Q: The target is the toxin component of an Agrobacterium toxin-antitoxin system, or possibly one domain of it: MTWKIEYHSDFRTKVADIDPSLRHRIRSFLHEQVAALDDPRKIGANLGNYWRYWESGLRFICDIQDQKRSILVIEIGHLPKKSIAEP

The starting design is an 81-residue minibinder: NGLTPAQERRLLLKLLLRLLDLMTVARYDHDAGKLSRAGLAQRSKEAAAEVRQIGKKLGFTERALRRLDNVAEIIKKQIMQ

Folding the sequences together gives this model.
């Protein structure tokens, strides 16, 4: 009962721009943890029609398509930094 | 002059992301002791009003504006916990 992870074509370039080690962690999180759940909403936060996930300082916005049993990633972005000065 | 449904959907996502960022920063400030709980609520209200106004200027349908309002309330509940 594994969900299929898909990436929206409008945002495929964003995925390609992510540093390789970070991209590996993202793939592992989505394909091995989220997709493996019977209900992928269990570890996400609702955003109306979308669902939000967090991993390694990134946020993911997903459209969960029950009919196709797929999770479409429509946005990947960095979380805002806390107001702490960088060295 | 009007937005196509595809254009509206794309811009709605951008405004949703702006809501998330504004409210997340407000929550960070609250957690750091820089913003009271009442201040967090006010900042959330201001963020919702800001993105709604941008949506109006961009020509969003009433349905899209309601979606922004609904998501703003969902995020507000999450950060006020």
């Amino acid at each position: 009962m594994t969900w299929k992870i898909e990436y929206h074509s409008d945002f495929r370039t964003k995925v390609a721009d992510i540093d390789p080690s970070l991209r590996h962690r993202i793939r592992s999180f989505l394909h091995e943890q989220v997709a493996a759940l019977d209900d992928p909403r269990k570890i996400g936060a609702n955003l109306g029609n979308y669902w939000r996930y967090w991993e390694s300082g990134l946020r993911f916005i997903c459209d969960i398509q029950d009919q196709k049993r797929s999770i479409l990633v429509i946005e990947i972005g960095h979380l805002p930094k806390k107001s702490i000065a960088e060295p | 002059n009007g937005l196509t449904p595809a254009q509206e959907r794309r811009l709605l996502l951008k405004l949703l992301l702006r809501l998330l960022d504004l409210m997340t920063v407000a929550r960070y400030d609250h957690d750091a002791g820089k913003l009271s709980r009442a201040g967090l609520a006010q900042r959330s209200k201001e963020a919702a009003a800001e993105v709604r106004q941008i949506g109006k200027k961009l020509g969003f349908t009433e349905r899209a504006l309601r979606r922004l309002d609904n998501v703003a309330e969902i995020i507000k509940k999450q950060i006020m916990q």

Where do they meet?

A: The binder's first helix lies across target strands carrying Tyr50, Arg52, Arg59, Ile61, Ile74 and Glu75, and reaches a loop at Pro80 to Lys82. Its third helix meets target Asn46 and Leu47. All structures and binding effects here are computed estimates that experiments would have to confirm.

Q: Each step edits the binder and is compared with the incumbent, the best design so far. Does Asp21 to Tyr weaken binding?

A: Yes, predicted binding falls sharply. Asp21, on the first helix, forms a salt bridge with target Arg59 and rests against Pro80. Tyrosine removes the charge and adds bulk, and the variant has no reliable placement on the target.

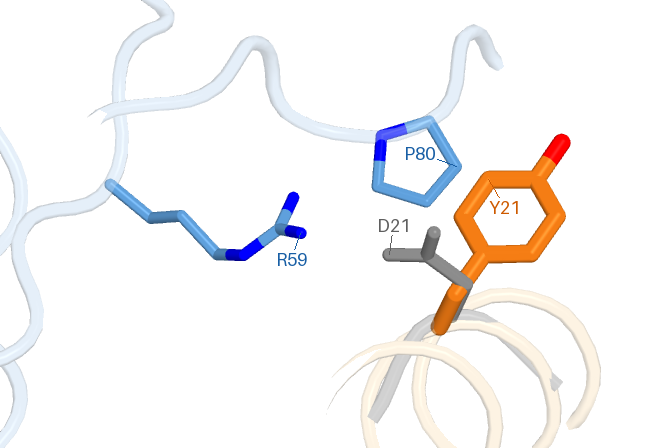
Asp21 to Tyr overlaid on the earlier pose, with the old side chain gray, the new one orange, and target Arg59 and Pro80 blue. Here and below, any dashes link polar atoms that lie close in one sampled model; only those that persist from model to model count as bonds in the text.

Q: How does Leu20 to Asp change binding?

A: It boosts predicted binding and is carried forward. Leucine lies against target Leu47 and Arg52, whereas aspartate forms salt bridges with Arg52 and Arg59, so a negative charge seems to suit this basic patch. Binder Leu13 also gains contact with target Tyr50, and binder Ile74 with target Asn46.

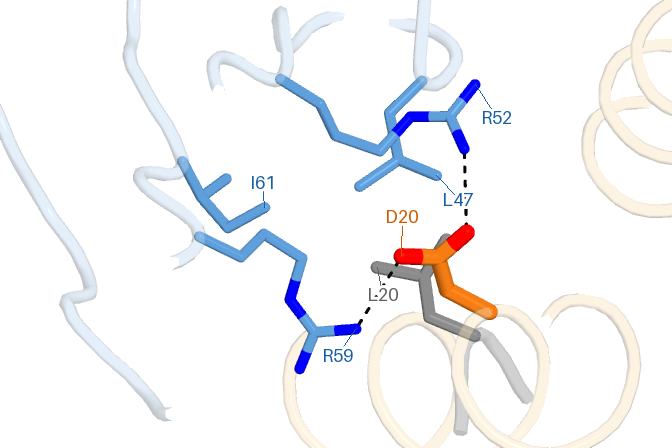
Leu20 to Asp, with target Leu47, Arg52, Arg59 and Ile61.

Q: Is Asp20 to Ser better, worse or a tie?

A: Far worse in the predictions. Serine is small and polar but cannot pair charges with the target's arginines, which may be why no dependable binding arrangement emerges.

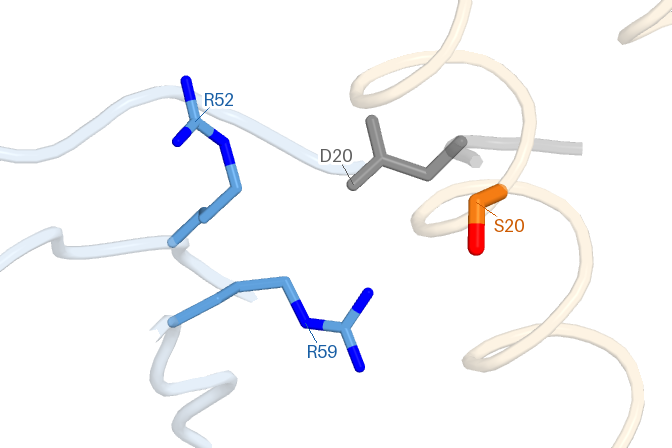
Asp20 to Ser, with target Arg52 and Arg59.

Q: After Asp20 to Glu, does the binder attach better?

A: No, it is predicted to attach far less well, and its placement is uncertain. Glutamate keeps the charge but is one carbon longer, suggesting that pairing with target Arg52 and Arg59 also depends on reach.

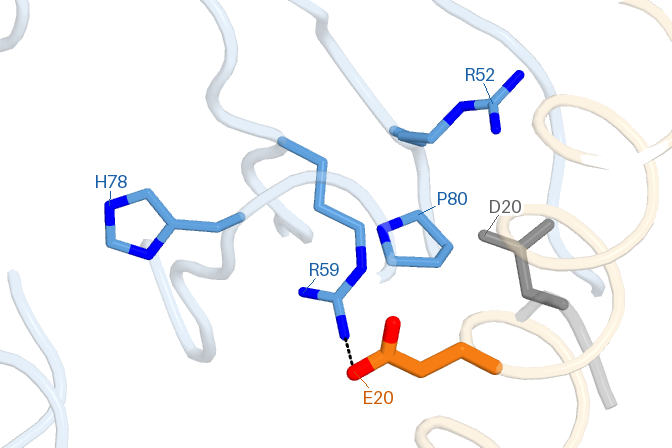
Asp20 to Glu, with target Arg52, Arg59, His78 and Pro80.

Q: Would Leu17 to Ala strengthen the grip?

A: Yes, modelled binding strengthens, and Ala17 joins Asp20 in the incumbent. Leucine on the first helix presses against target Ile61 and Glu75, while alanine only grazes them and Arg59. Binder Gln78 also loses a hydrogen bond to target Arg52. Reduced contact does not explain the gain, though a small residue may let the helix settle more comfortably.

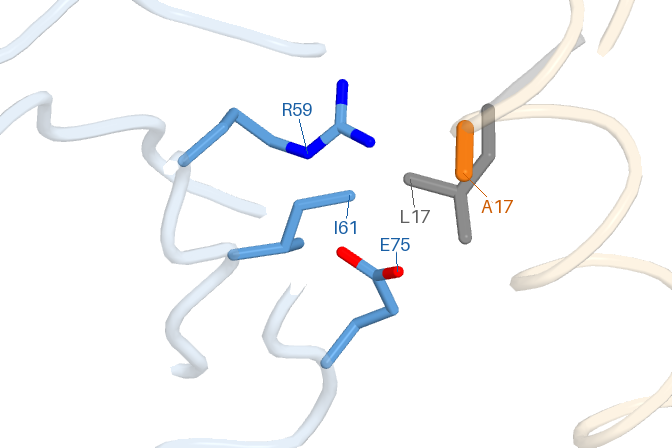
Leu17 to Ala, with target Arg59, Ile61 and Glu75.

Q: Does Leu13 to Arg weaken binding?

A: Yes, severely, according to the prediction. Leu13, also on the first helix, sits against target Tyr50 and Ile74. With arginine there is no trustworthy fit, probably because a long, charged side chain suits that hydrophobic surface poorly.

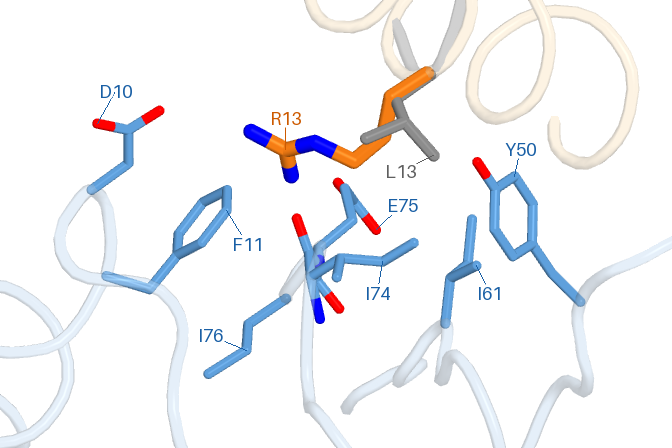
Leu13 to Arg overlaid on the earlier pose, with target residues including Tyr50, Ile74 and Glu75.

Q: What does Val71 to Leu do to binding?

A: It erodes predicted binding. Both side chains reach from the third helix to target Leu47, and binder Gln78 even regains its hydrogen bond to target Arg52. The contacts leave the decline unexplained.

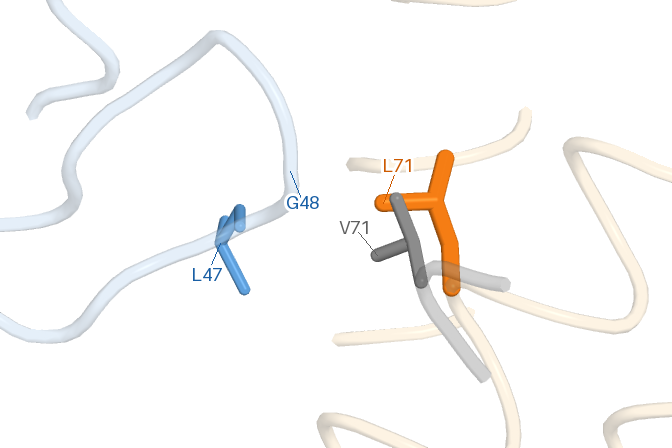
Val71 to Leu, with target Leu47 and Gly48.

Q: Better, worse or a tie for Asp21 to Gln?

A: Worse, as computed. Glutamine still touches target Pro80 but gives up the salt bridge to Arg59, and binder Thr24 loses its contact with that proline. A neutral amide appears to be an inadequate substitute for the charge.

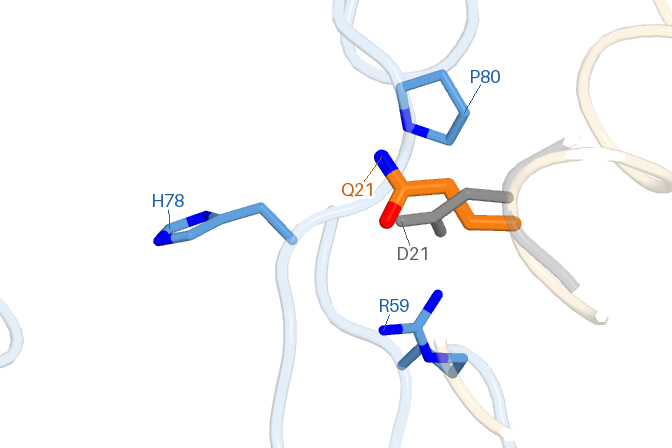
Asp21 to Gln, with target Arg59, His78 and Pro80.

Q: Does the binder attach better with Asp21 to Val?

A: No, it is expected to attach far less well, with no convincing bound arrangement. Like tyrosine and glutamine, valine offers target Arg59 no negative charge, which points to that salt bridge as this position's main contribution.

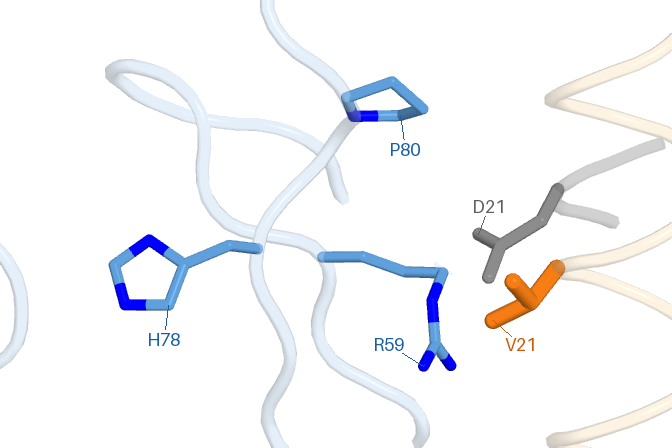
Asp21 to Val, with target Arg59, His78 and Pro80.

Q: Would Lys76 to Arg tighten the grip?

A: No, predicted binding stays roughly where it is. This third-helix edit preserves the positive charge, and neither residue makes a lasting contact with the target. The incumbent keeps lysine.

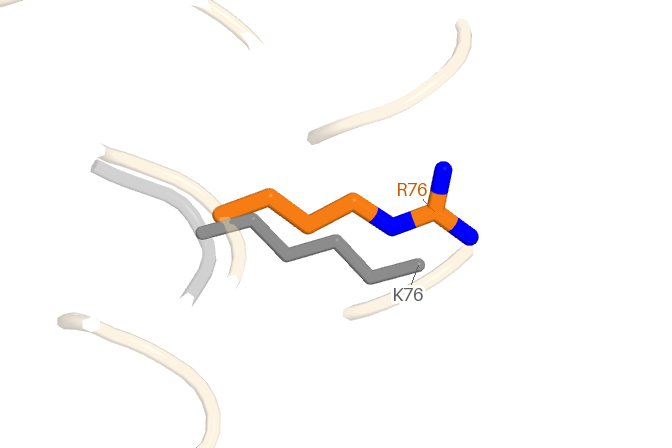
Lys76 to Arg, with no target residue close enough to draw.

Q: Does Val25 to Phe weaken binding?

A: Yes, by a large predicted margin. Valine on the first helix rests on target Pro80. Phenylalanine touches both Pro80 and Lys82, but binder Tyr28 loses contact with target Lys81. The larger ring may disturb how its neighbour fits against the loop.

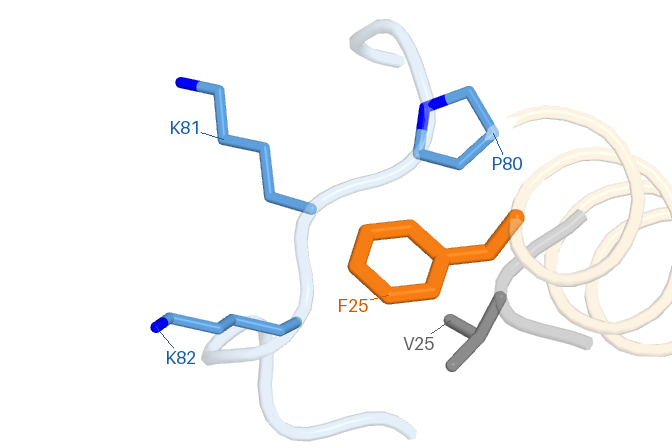
Val25 to Phe, with target Pro80, Lys81 and Lys82.

Q: How does Leu13 to Val affect binding?

A: It boosts computed binding, so the incumbent now carries Val13, Ala17 and Asp20. Valine keeps leucine's contacts with target Tyr50 and Ile74 and adds Glu75, suggesting that a compact hydrophobic residue fits more snugly. The gain comes even though binder Asp20 loses its salt bridge to target Arg59.

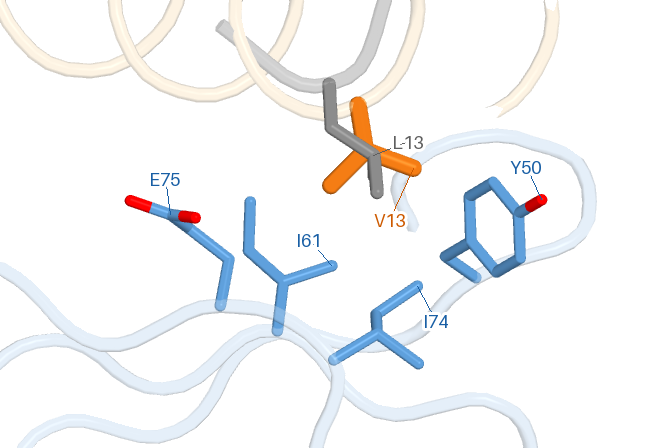
Leu13 to Val, with target Tyr50, Ile61, Ile74 and Glu75.

Q: How does Ala17 to Ile rate: better, worse or a tie?

A: Worse, by prediction. In the incumbent, the backbone of Ala17 hydrogen-bonds to target Arg59. Isoleucine trades that bond for contact with target Ile61 and Glu75. Binder Asp20 recovers its bridge to Arg59, while binder Val13 loses touch with Glu75. As with leucine, bulk here seems to cost more than it provides.

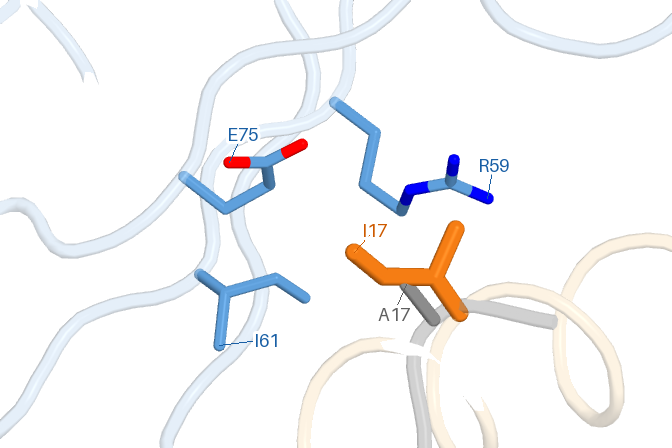
Ala17 to Ile, with target Arg59, Ile61 and Glu75.

Q: Is attachment better after Ala48 to Ser?

A: No, it is modelled about as before. This second-helix position has no consistent contact with the target, with or without the added hydroxyl. Alanine stays.

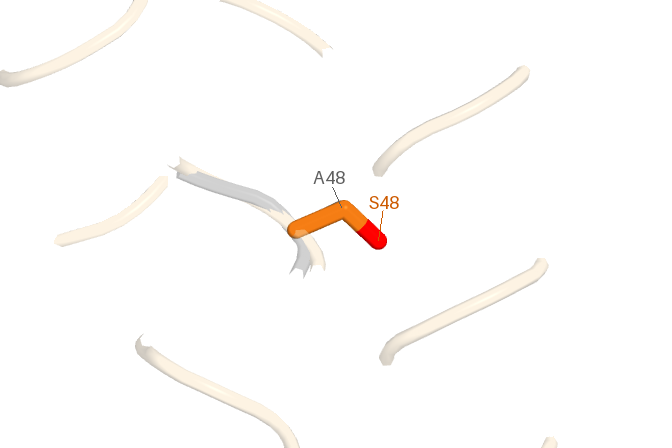
Ala48 to Ser, with no target residue near enough to show.

Q: Would Ala17 to Glu strengthen the hold?

A: No, the predicted hold is much weaker. The binder sits differently, and glutamate only brushes target Arg59, without alanine's backbone hydrogen bond. Although acids suit nearby positions, this one apparently needs to stay small.

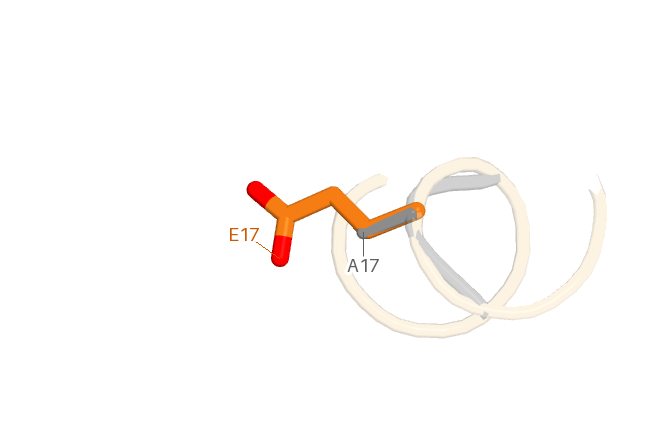
Ala17 to Glu, with the old binder overlaid on the new pose and no target residue close enough to draw.

Q: Does Arg67 to Leu weaken binding?

A: Yes, it is predicted to. Arginine on the third helix skims target Asn49 and Tyr50, and leucine skims only Asn49. Losing the charge or the reach might matter, but such faint contacts give no clear explanation.

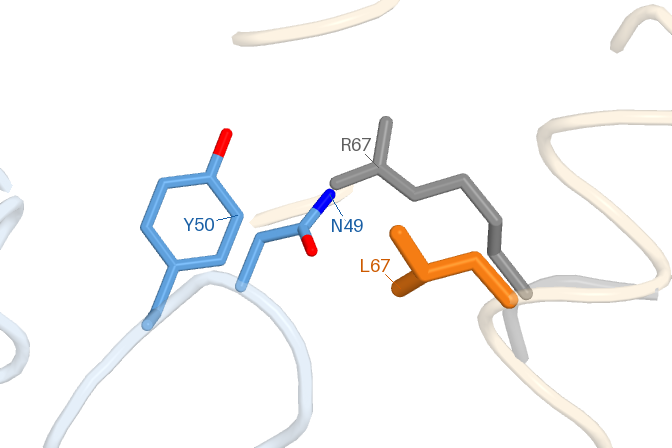
Arg67 to Leu, with target Asn49 and Tyr50.

Q: What is the effect of the binder's Ile74 to Glu?

A: It erodes modelled binding. Isoleucine on the third helix lightly touches target Asn46 and Gly48, whereas glutamate holds no stable contact. A charged group may be less suited to this edge of the interface.

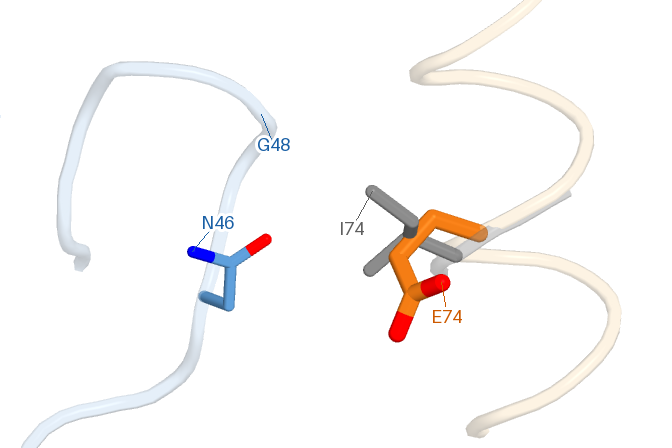
Binder Ile74 to Glu, with target Asn46 and Gly48.

Q: Is Ile79 to Leu better, worse or a tie?

A: A predicted tie, so isoleucine stays. Neither isomer consistently reaches the target from this third-helix position. Binder Asp20 regains its salt bridge to target Arg59, without evident benefit.

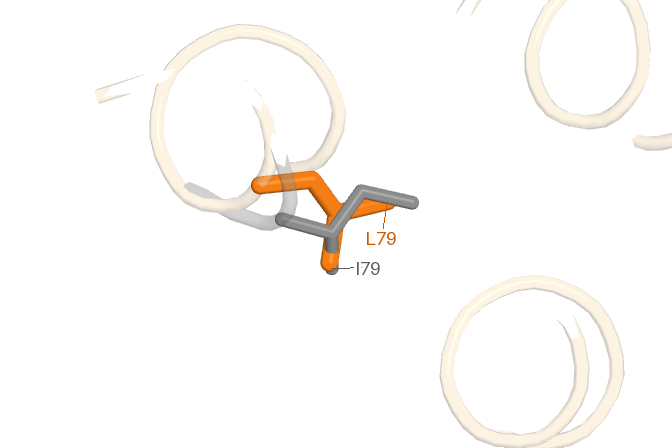
Ile79 to Leu, with no target residue within drawing range.

Q: Which design comes out best overall?

A: The one combining Leu13 to Val, Leu17 to Ala and Leu20 to Asp. Its predicted binding is far better than the start's, and its interface is modelled with confidence.

Its sequence is: NGLTPAQERRLLVKLLARLDDLMTVARYDHDAGKLSRAGLAQRSKEAAAEVRQIGKKLGFTERALRRLDNVAEIIKKQIMQ

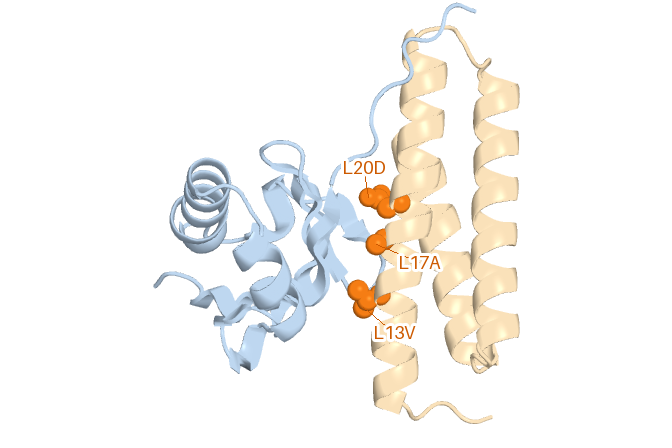
The whole final complex, with the target pale blue, the binder pale orange and the side chains that differ from the start as orange spheres.

Q: What does this target want from a binder?

A: The predictions favor short acidic side chains at the centre of the first helix, with binder Asp20 pairing with target Arg52 and binder Asp21 with target Arg59. Beside them, they favor a small residue at 17, whose backbone bonds to Arg59, and a compact hydrophobic one at 13, against target Tyr50, Ile74 and Glu75. Valine also fares better than the larger replacements tried at 25, facing target Pro80, and at 71, facing target Leu47.

Other modelled contacts are untested by edits. Binder Arg10 forms salt bridges with target Asp10 and Glu75. Binder Leu16 meets target Tyr50, binder Thr24 meets target Trp54 and Pro80, and binder Ile75 meets target Leu47. Binder Tyr28 lies along the target's Pro80 to Lys82 loop, while binder Lys34 and Gln78 hydrogen-bond to target Ser83 and Asn46, respectively.

On the binder, the predictions argue against removing the charge at 20 or 21, lengthening the acid at 20, enlarging 17 or putting arginine at 13. They also disfavor leucine at 67 and glutamate at 74, while conservative edits away from the interface, at 48, 76 and 79, make little difference.